# Tuning a nanobody against a Streptomyces DUF6083 protein

The target was a DUF6083 domain-containing protein from Streptomyces venezuelae.

Target sequence: MASVDGKDLWRTGQDESHPDTCPKCRLPWEPVPTDDHDWIMLEPDFSSPAHTVPPRQRWYLRQGWAVQDDSCPKPGQQCRIPHALACPDQELPDLWRWLTALRKDNLRKAQRLF

Starting nanobody, numbered sequentially along the chain: QVQLVESGGGLVQPGRSLRLSCAASGYTFSNPFMAWYRQAPGKQRELVASILNSGSTDYADSVKGRFTISRDNGKNTVYLQMNSLKPEDTAVYYCNVNEDLYWGQGTQVTVSS

In silico complex, binder last:
Amino acid sequence: MASVDGKDLWRTGQDESHPDTCPKCRLPWEPVPTDDHDWIMLEPDFSSPAHTVPPRQRWYLRQGWAVQDDSCPKPGQQCRIPHALACPDQELPDLWRWLTALRKDNLRKAQRLF
Amino acid sequence: QVQLVESGGGLVQPGRSLRLSCAASGYTFSNPFMAWYRQAPGKQRELVASILNSGSTDYADSVKGRFTISRDNGKNTVYLQMNSLKPEDTAVYYCNVNEDLYWGQGTQVTVSS
Repeated sequence: MASVDGKDLWRTGQDESHPDTCPKCRLPWEPVPTDDHDWIMLEPDFSSPAHTVPPRQRWYLRQGWAVQDDSCPKPGQQCRIPHALACPDQELPDLWRWLTALRKDNLRKAQRLF
Repeated sequence: QVQLVESGGGLVQPGRSLRLSCAASGYTFSNPFMAWYRQAPGKQRELVASILNSGSTDYADSVKGRFTISRDNGKNTVYLQMNSLKPEDTAVYYCNVNEDLYWGQGTQVTVSS
């Protein structure tokens, strides 16, 4: 019996504290509170046309809160993305050219930290 | 309303240079990824060069060392400097933002003696 509804531990920020950097790649990330008393770690200074982002990965900032919206995006509407999509130390398939470019750029930045 | 306007194409001899421009409007934020594509007759559209808001660039192998992509950080405008042009560079050139659905009409580049 596998249940995913009793534990929300896969979300970042389960405790009240959050680090200033990604624990995997060590790059700065942007912690933003969500309306369910949790945190999402967004990719800093990056927005994408919302339709180019999978619906469950679309984040919008509203008065200091990060919210998701599964409605169809309007033309030209932009959203934020989780840092995890852009983290060079996450194993993800090569989905889109813009995401691949962002992850490569982050890899270069992370290599300069070491 | 989203709009992409490419310009700067023309007919040139092999070995010459052209500079393309693209103005993107209707996006509410600075666009983090801009790219140039090209489509020759009977071929699929292919990526030529891309640039992130950070200034990081990438190029197709066929143009590396000859083409340079750049952007104006104060505008949603991207440029393509094309040096040492060859007949195989003949195509309609398009710019695009982040692989969004919107495309402009493109600008024709023809390289012929």

All structures and binding outcomes here came from computer predictions, and none was measured.

## 1. Phe29Leu + Asn31Asp

Both swaps fell in the binder's CDR1, where Phe29 rested against target Gln78 and Asn31 had no consistent partner. The mutant was predicted to weaken binding greatly, and the starting design remained the current lead. No reliable binding pose emerged, so the contacts could not show which swap was responsible.

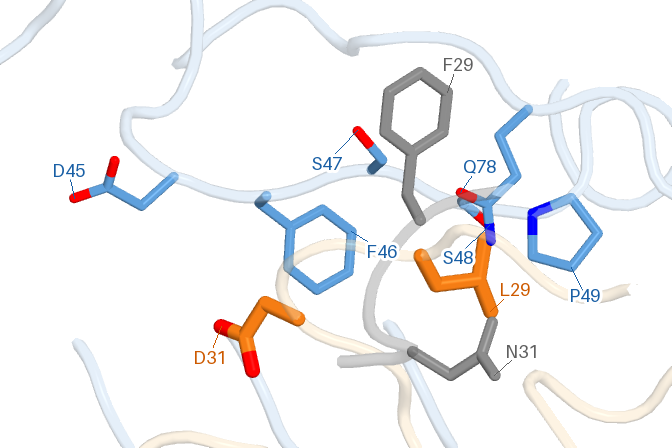
Phe29Leu + Asn31Asp overlaid on the earlier pose near target Asp45 to Pro49 and Gln78, with old side chains gray, new ones orange and target residues blue. These views use one predicted model apiece and draw its polar contacts as dashes; the discussion ignores those that don't recur across predictions.

## 2. Ser54Ala + Glu99Pro

Ser54 in CDR2 hydrogen-bonded to target Asp105. Glu99 in CDR3 lay against target Arg97 and Trp98 and hydrogen-bonded to the Arg97 backbone. The result was a large predicted loss, with no dependable pose. Alanine lacks serine's hydroxyl, while proline lacks a polar side chain and constrains the loop, so either could have contributed.

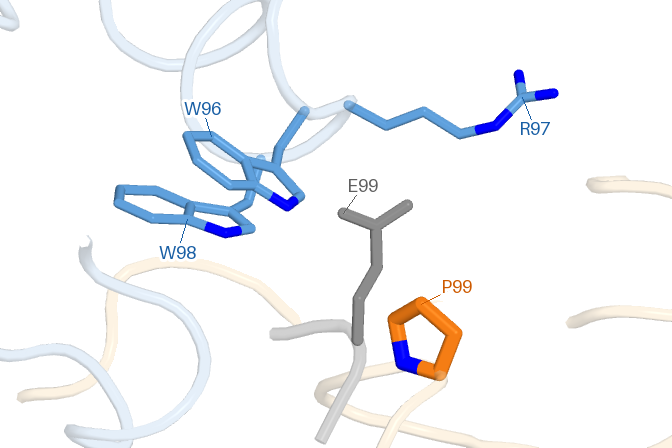
Glu99Pro overlaid on the earlier pose beside target Trp96, Arg97 and Trp98.

## 3. Phe29Leu

Here only Phe29, the binder's contact with target Gln78, changed. The swap was predicted to be harmless but brought no gain, and it was not kept. Leu29 still touched Gln78 and also reached target Ser47, Ser48 and Pro49, so an aromatic ring seemed unnecessary. By inference, the first mutant's loss came from Asn31Asp, alone or in combination.

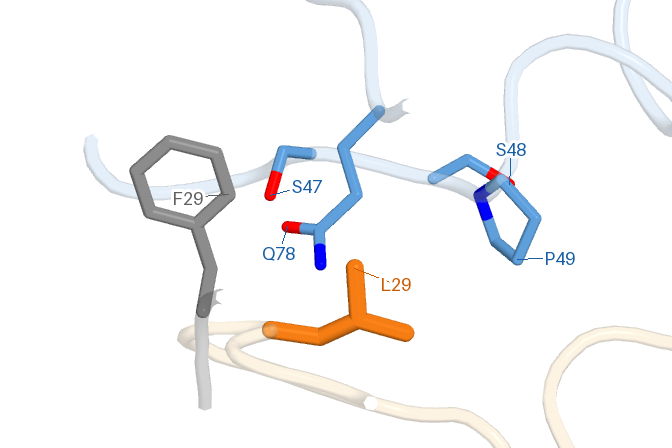
Phe29Leu beside target Ser47, Ser48, Pro49 and Gln78.

## 4. Glu99Tyr

This swap put an aromatic ring in place of the binder's acidic contact with target Arg97 and Trp98. It was predicted to be very harmful, and the mutant could not be placed with confidence. Tyrosine may have been too bulky, or the site may have preferred a negative charge near the arginine.

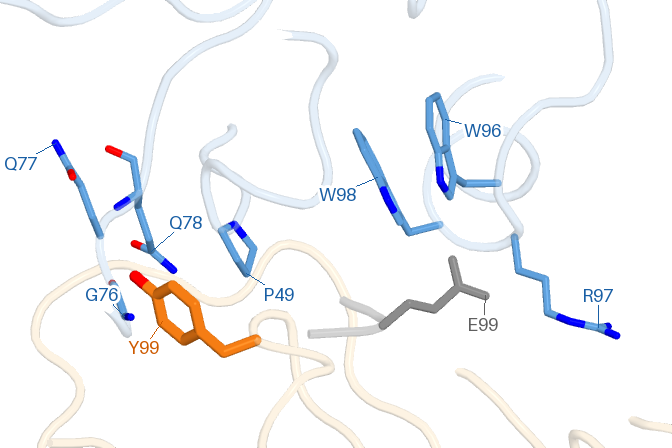
Glu99Tyr overlaid on the earlier pose, with target Trp96, Arg97 and Trp98 among the residues drawn.

## 5. Asp100Asn

Asp100 in CDR3 sat against target Pro49 and His51 and hydrogen-bonded to the histidine. Its amide counterpart was predicted to weaken binding sharply and gave no trustworthy pose. Asparagine is nearly the same size, which suggested that aspartate's charge or its pair of acceptor oxygens mattered.

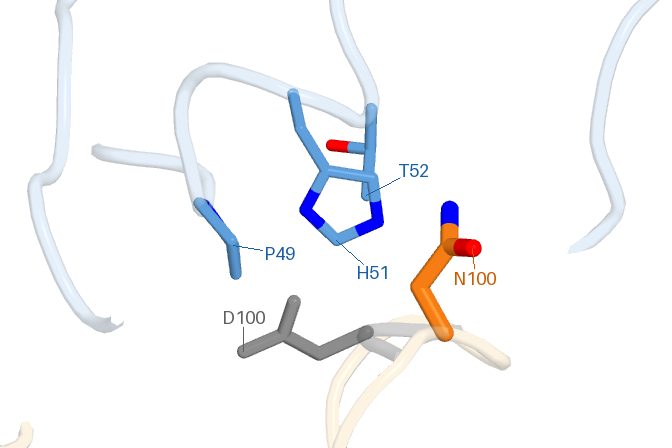
Asp100Asn overlaid on the earlier pose near target Pro49, His51 and Thr52.

## 6. Tyr27Leu + Phe33Thr

In CDR1, Tyr27 touched target Pro49, and Phe33 covered target Arg97, Trp98 and Ala101. A large predicted loss followed, and the pose became uncertain. Removing two aromatic rings probably cost packing surface, though their shares could not be separated.

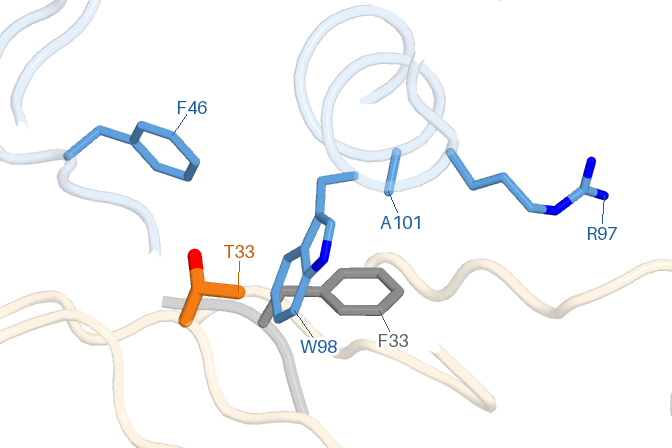
Phe33Thr near target Phe46, Arg97, Trp98 and Ala101.

## 7. Asp100Tyr

The binder's aspartate beside target Pro49 and His51 became tyrosine. This mutant was predicted to weaken binding severely, and no convincing pose was found. With both a small and a large neutral replacement faring badly, the carboxylate looked like the important feature.

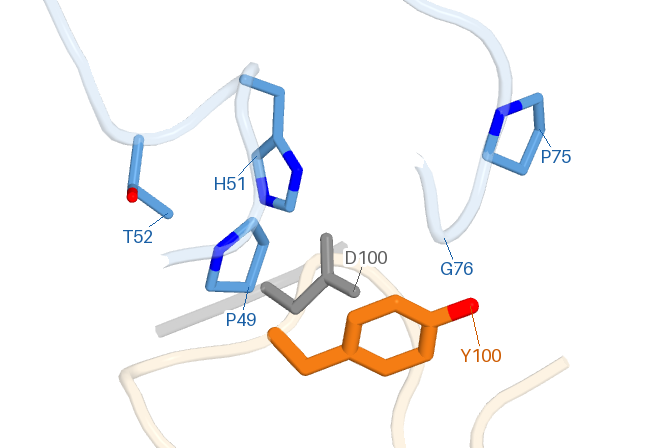
Asp100Tyr with target Pro49, His51, Thr52, Pro75 and Gly76.

## 8. Tyr102Ile

Tyr102, at the end of CDR3, leaned on target Pro75. Isoleucine there was predicted to be harmful, though less so than the earlier losses, and left the pose unresolved. Aromatic faces stack well on proline rings, and a branched side chain may have been a poor substitute.

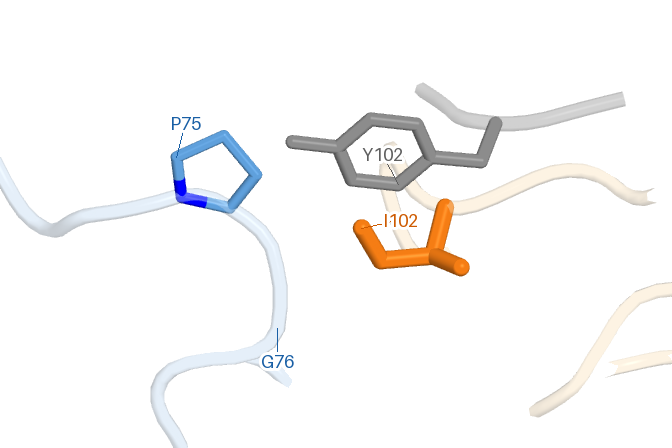
Tyr102Ile beside target Pro75 and Gly76.

## 9. Tyr27His + Pro32Tyr

Within CDR1, Tyr27 contacted target Pro49, while Pro32 made no lasting contact. Together the swaps gave a large predicted loss and no credible pose. Histidine offers a smaller, more polar ring, and tyrosine at 32 could have crowded or reshaped the loop. Neither was tested alone.

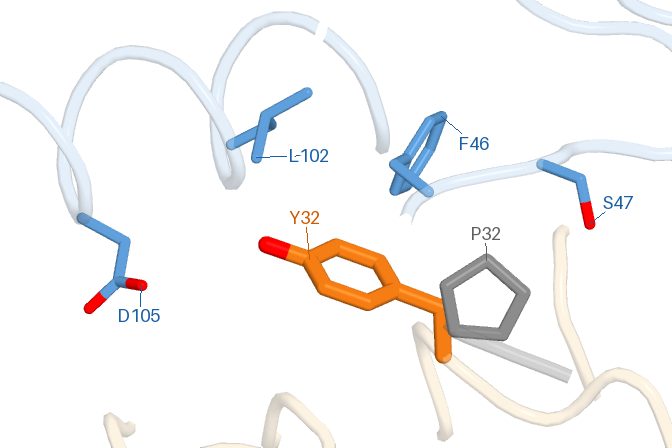
Pro32Tyr near target Phe46, Ser47, Leu102 and Asp105.

## 10. Phe33Trp

This swap enlarged the CDR1 ring that lay over target Arg97, Trp98 and Ala101. It was predicted to strengthen binding greatly, and the mutant became the current lead. Trp33 kept Arg97 and Trp98 but no longer touched Ala101. The gain probably reflected a better fit, since a broad indole suits packing against both arginine and another tryptophan.

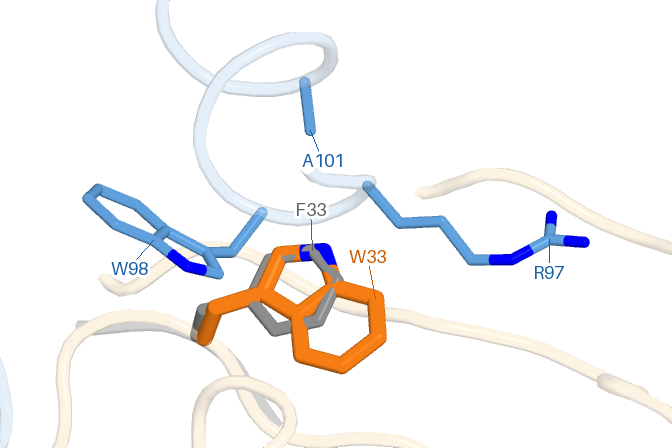
Phe33Trp beside target Arg97, Trp98 and Ala101.

## 11. Pro32Ser + Glu99Asp

In the current lead, binder Pro32 now touched target Phe46 and Ser47. Binder Glu99 lay along target Trp96, Arg97 and Trp98, hydrogen-bonding to the backbone of the latter two. The pair was predicted to be helpful, and both swaps were carried forward.

Ser32 hydrogen-bonded to the backbone of target Ser47, while Asp99 only grazed target Thr52 and Arg97. Binder Asn31 gained a backbone-to-backbone hydrogen bond with Ser47, and binder Val97 and Asn98 picked up packing on target Pro49 and Ser48, respectively. Meanwhile, binder Thr28 and Phe29 let go of target Gln78, and Phe29 also left Ser47. Closer pairing of CDR1 with the target loop may have outweighed these losses, though neither swap could be credited alone. Position 99 apparently could do without its earlier contacts while it stayed acidic.

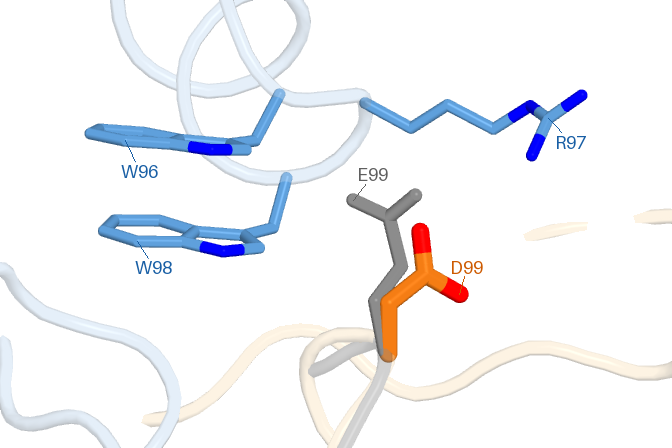
Glu99Asp near target Trp96, Arg97 and Trp98.

## 12. Ser32Asp

The binder's Ser32, hydrogen-bonded to the backbone of target Ser47, became aspartate. The swap was predicted to weaken binding and was dropped. Asp32 lost that bond and merely brushed target Phe46, Ser47 and Gln78. A likely reason was that a carboxylate cannot donate a hydrogen bond as a hydroxyl can.

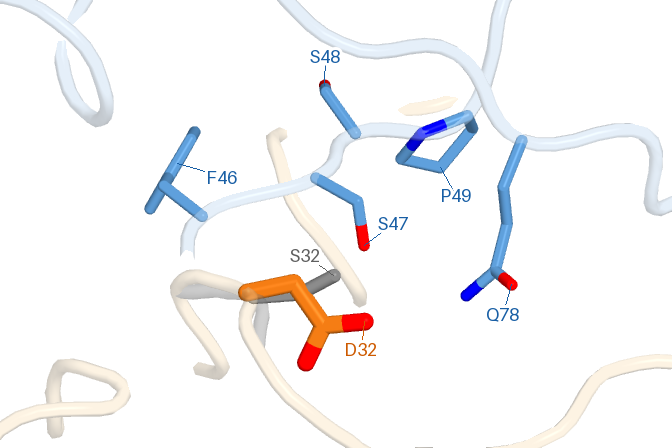
Ser32Asp beside target Phe46 to Pro49 and Gln78.

## 13. Asn98Arg

Asn98 in CDR3 hydrogen-bonded to target Ser48, nestled against Ser48, Pro49 and Trp98, and made a backbone hydrogen bond with that tryptophan. Arginine was predicted to be very harmful, and no pose could be trusted. Its long, charged side chain may not have fitted between the target's loop and helix.

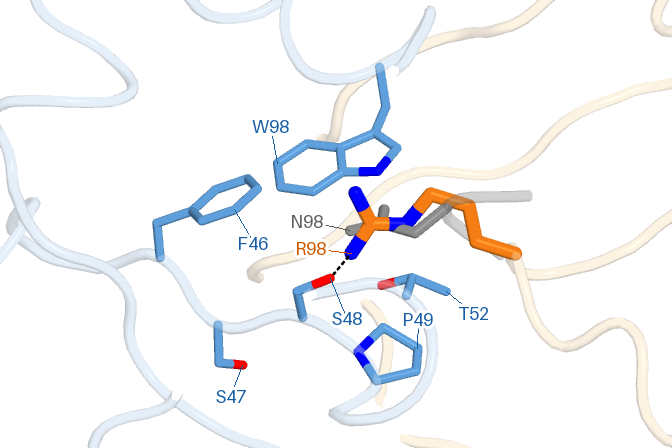
Asn98Arg among target Phe46 to Pro49, Thr52 and Trp98.

## 14. Asn98Gln + Leu101Glu

Both swaps lay in CDR3, where Asn98 bridged target Ser48, Pro49 and Trp98, and Leu101 by now only skimmed target His51. The outcome was a predicted gain, making this mutant the current lead.

Gln98 kept the Ser48 hydrogen bond and the packing, and reached target Phe46 as well, although the backbone bond to Trp98 was gone. Glu101 stayed at the fringe of His51. A slightly longer neutral amide plausibly filled the site better, but an effect of the added negative charge could not be excluded.

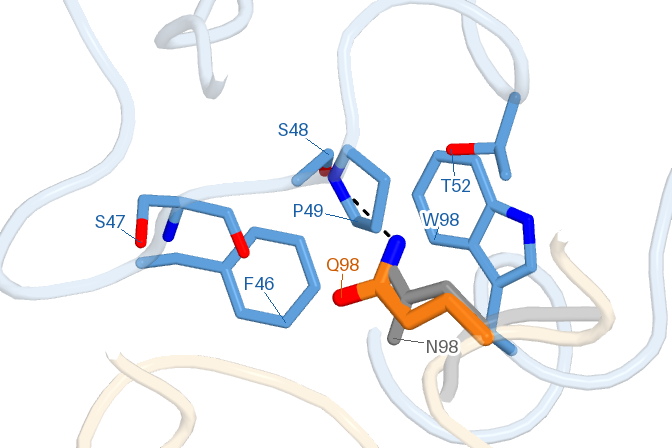
Asn98Gln among target Phe46 to Pro49, Thr52 and Trp98.

## 15. Leu52His + Glu101Arg

Leu52 in CDR2 lay on the target helix at Ala101, Leu102 and Asp105, while binder Glu101 hardly touched target His51. The mutant was predicted to weaken binding greatly. The nanobody took a different pose, with His52 against target Leu107 and Arg101 lacking a stable partner. A polar ring on a largely nonpolar patch, the charge reversal, or both may have disfavored the original arrangement.

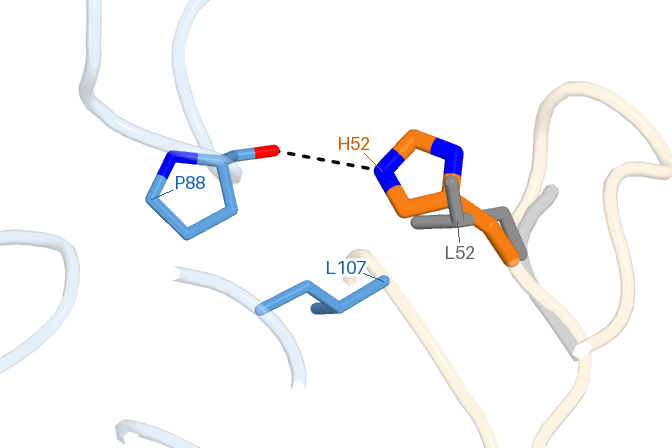
Leu52His with target Pro88 and Leu107, the old binder overlaid on the new pose.

## 16. Leu52Tyr

This swap changed only the binder's leucine on target Ala101, Leu102 and Asp105. It produced a large predicted loss and was not kept. Tyr52 touched the same three residues, and binder Leu47 and Tyr102 gained contacts with target Arg97 and His51, respectively. However, binder Asn31 and Ser32 lost their hydrogen bonds to target Ser47, and Asn31 left target Asp45. The bulkier ring may have shifted the nanobody enough to loosen CDR1.

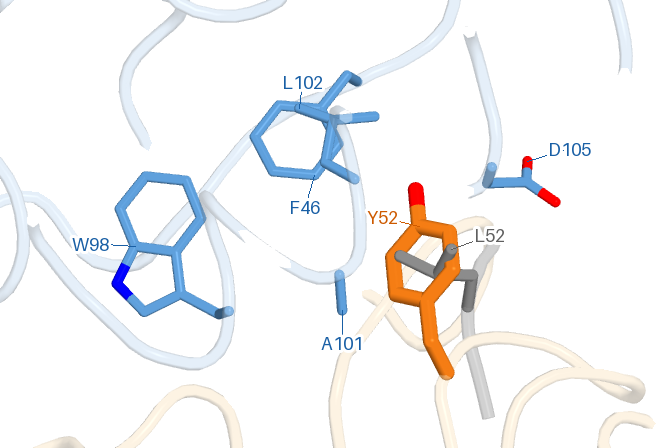
Leu52Tyr near target Phe46, Trp98, Ala101, Leu102 and Asp105.

## What the predictions favor against this target

The best design was mutant 14, carrying Pro32Ser + Phe33Trp + Asn98Gln + Glu99Asp + Leu101Glu. Its interface was confidently modelled, and it was predicted to bind far better than the start.

Final sequence: QVQLVESGGGLVQPGRSLRLSCAASGYTFSNSWMAWYRQAPGKQRELVASILNSGSTDYADSVKGRFTISRDNGKNTVYLQMNSLKPEDTAVYYCNVQDDEYWGQGTQVTVSS

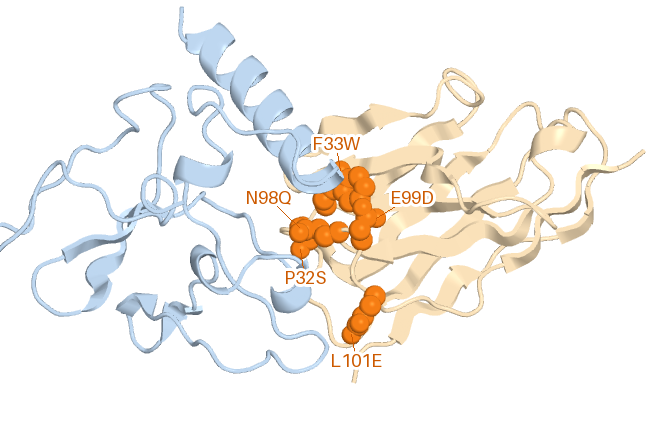
The final complex, with the target pale blue, the binder pale orange and side chains that differ from the start as orange spheres.

On the target's helical face, the predictions favored a large aromatic at binder position 33, with tryptophan covering target Arg97 and Trp98, and a compact leucine at 52 against target Ala101 and Leu102. Binder hydroxyls supplied hydrogen bonds nearby, from Ser54 and Ser56 to Asp105, Ser56 to Arg108, and framework Tyr37 to Arg97, though none was tested alone.

Along the target loop from Asp45 to Pro49, the favored design used neutral polar residues. Binder Asn31 and Ser32 bonded to Ser47, Asn53 to the Asp45 backbone, and Gln98 to Ser48. Binder Tyr27 and Tyr102 set their rings against target Pro49 and Pro75, while position 29 tolerated leucine. Acidic residues were favored at binder positions 99 and 100, although the final contacts did not explain why: Asp100 ended up against target Pro49 and Thr52, without its His51 bond.

The predictions argued against tyrosine at binder positions 52, 99 or 100, arginine at 98, aspartate at 32, isoleucine at 102, loss of the charge at 100 and, less directly, aspartate at 31.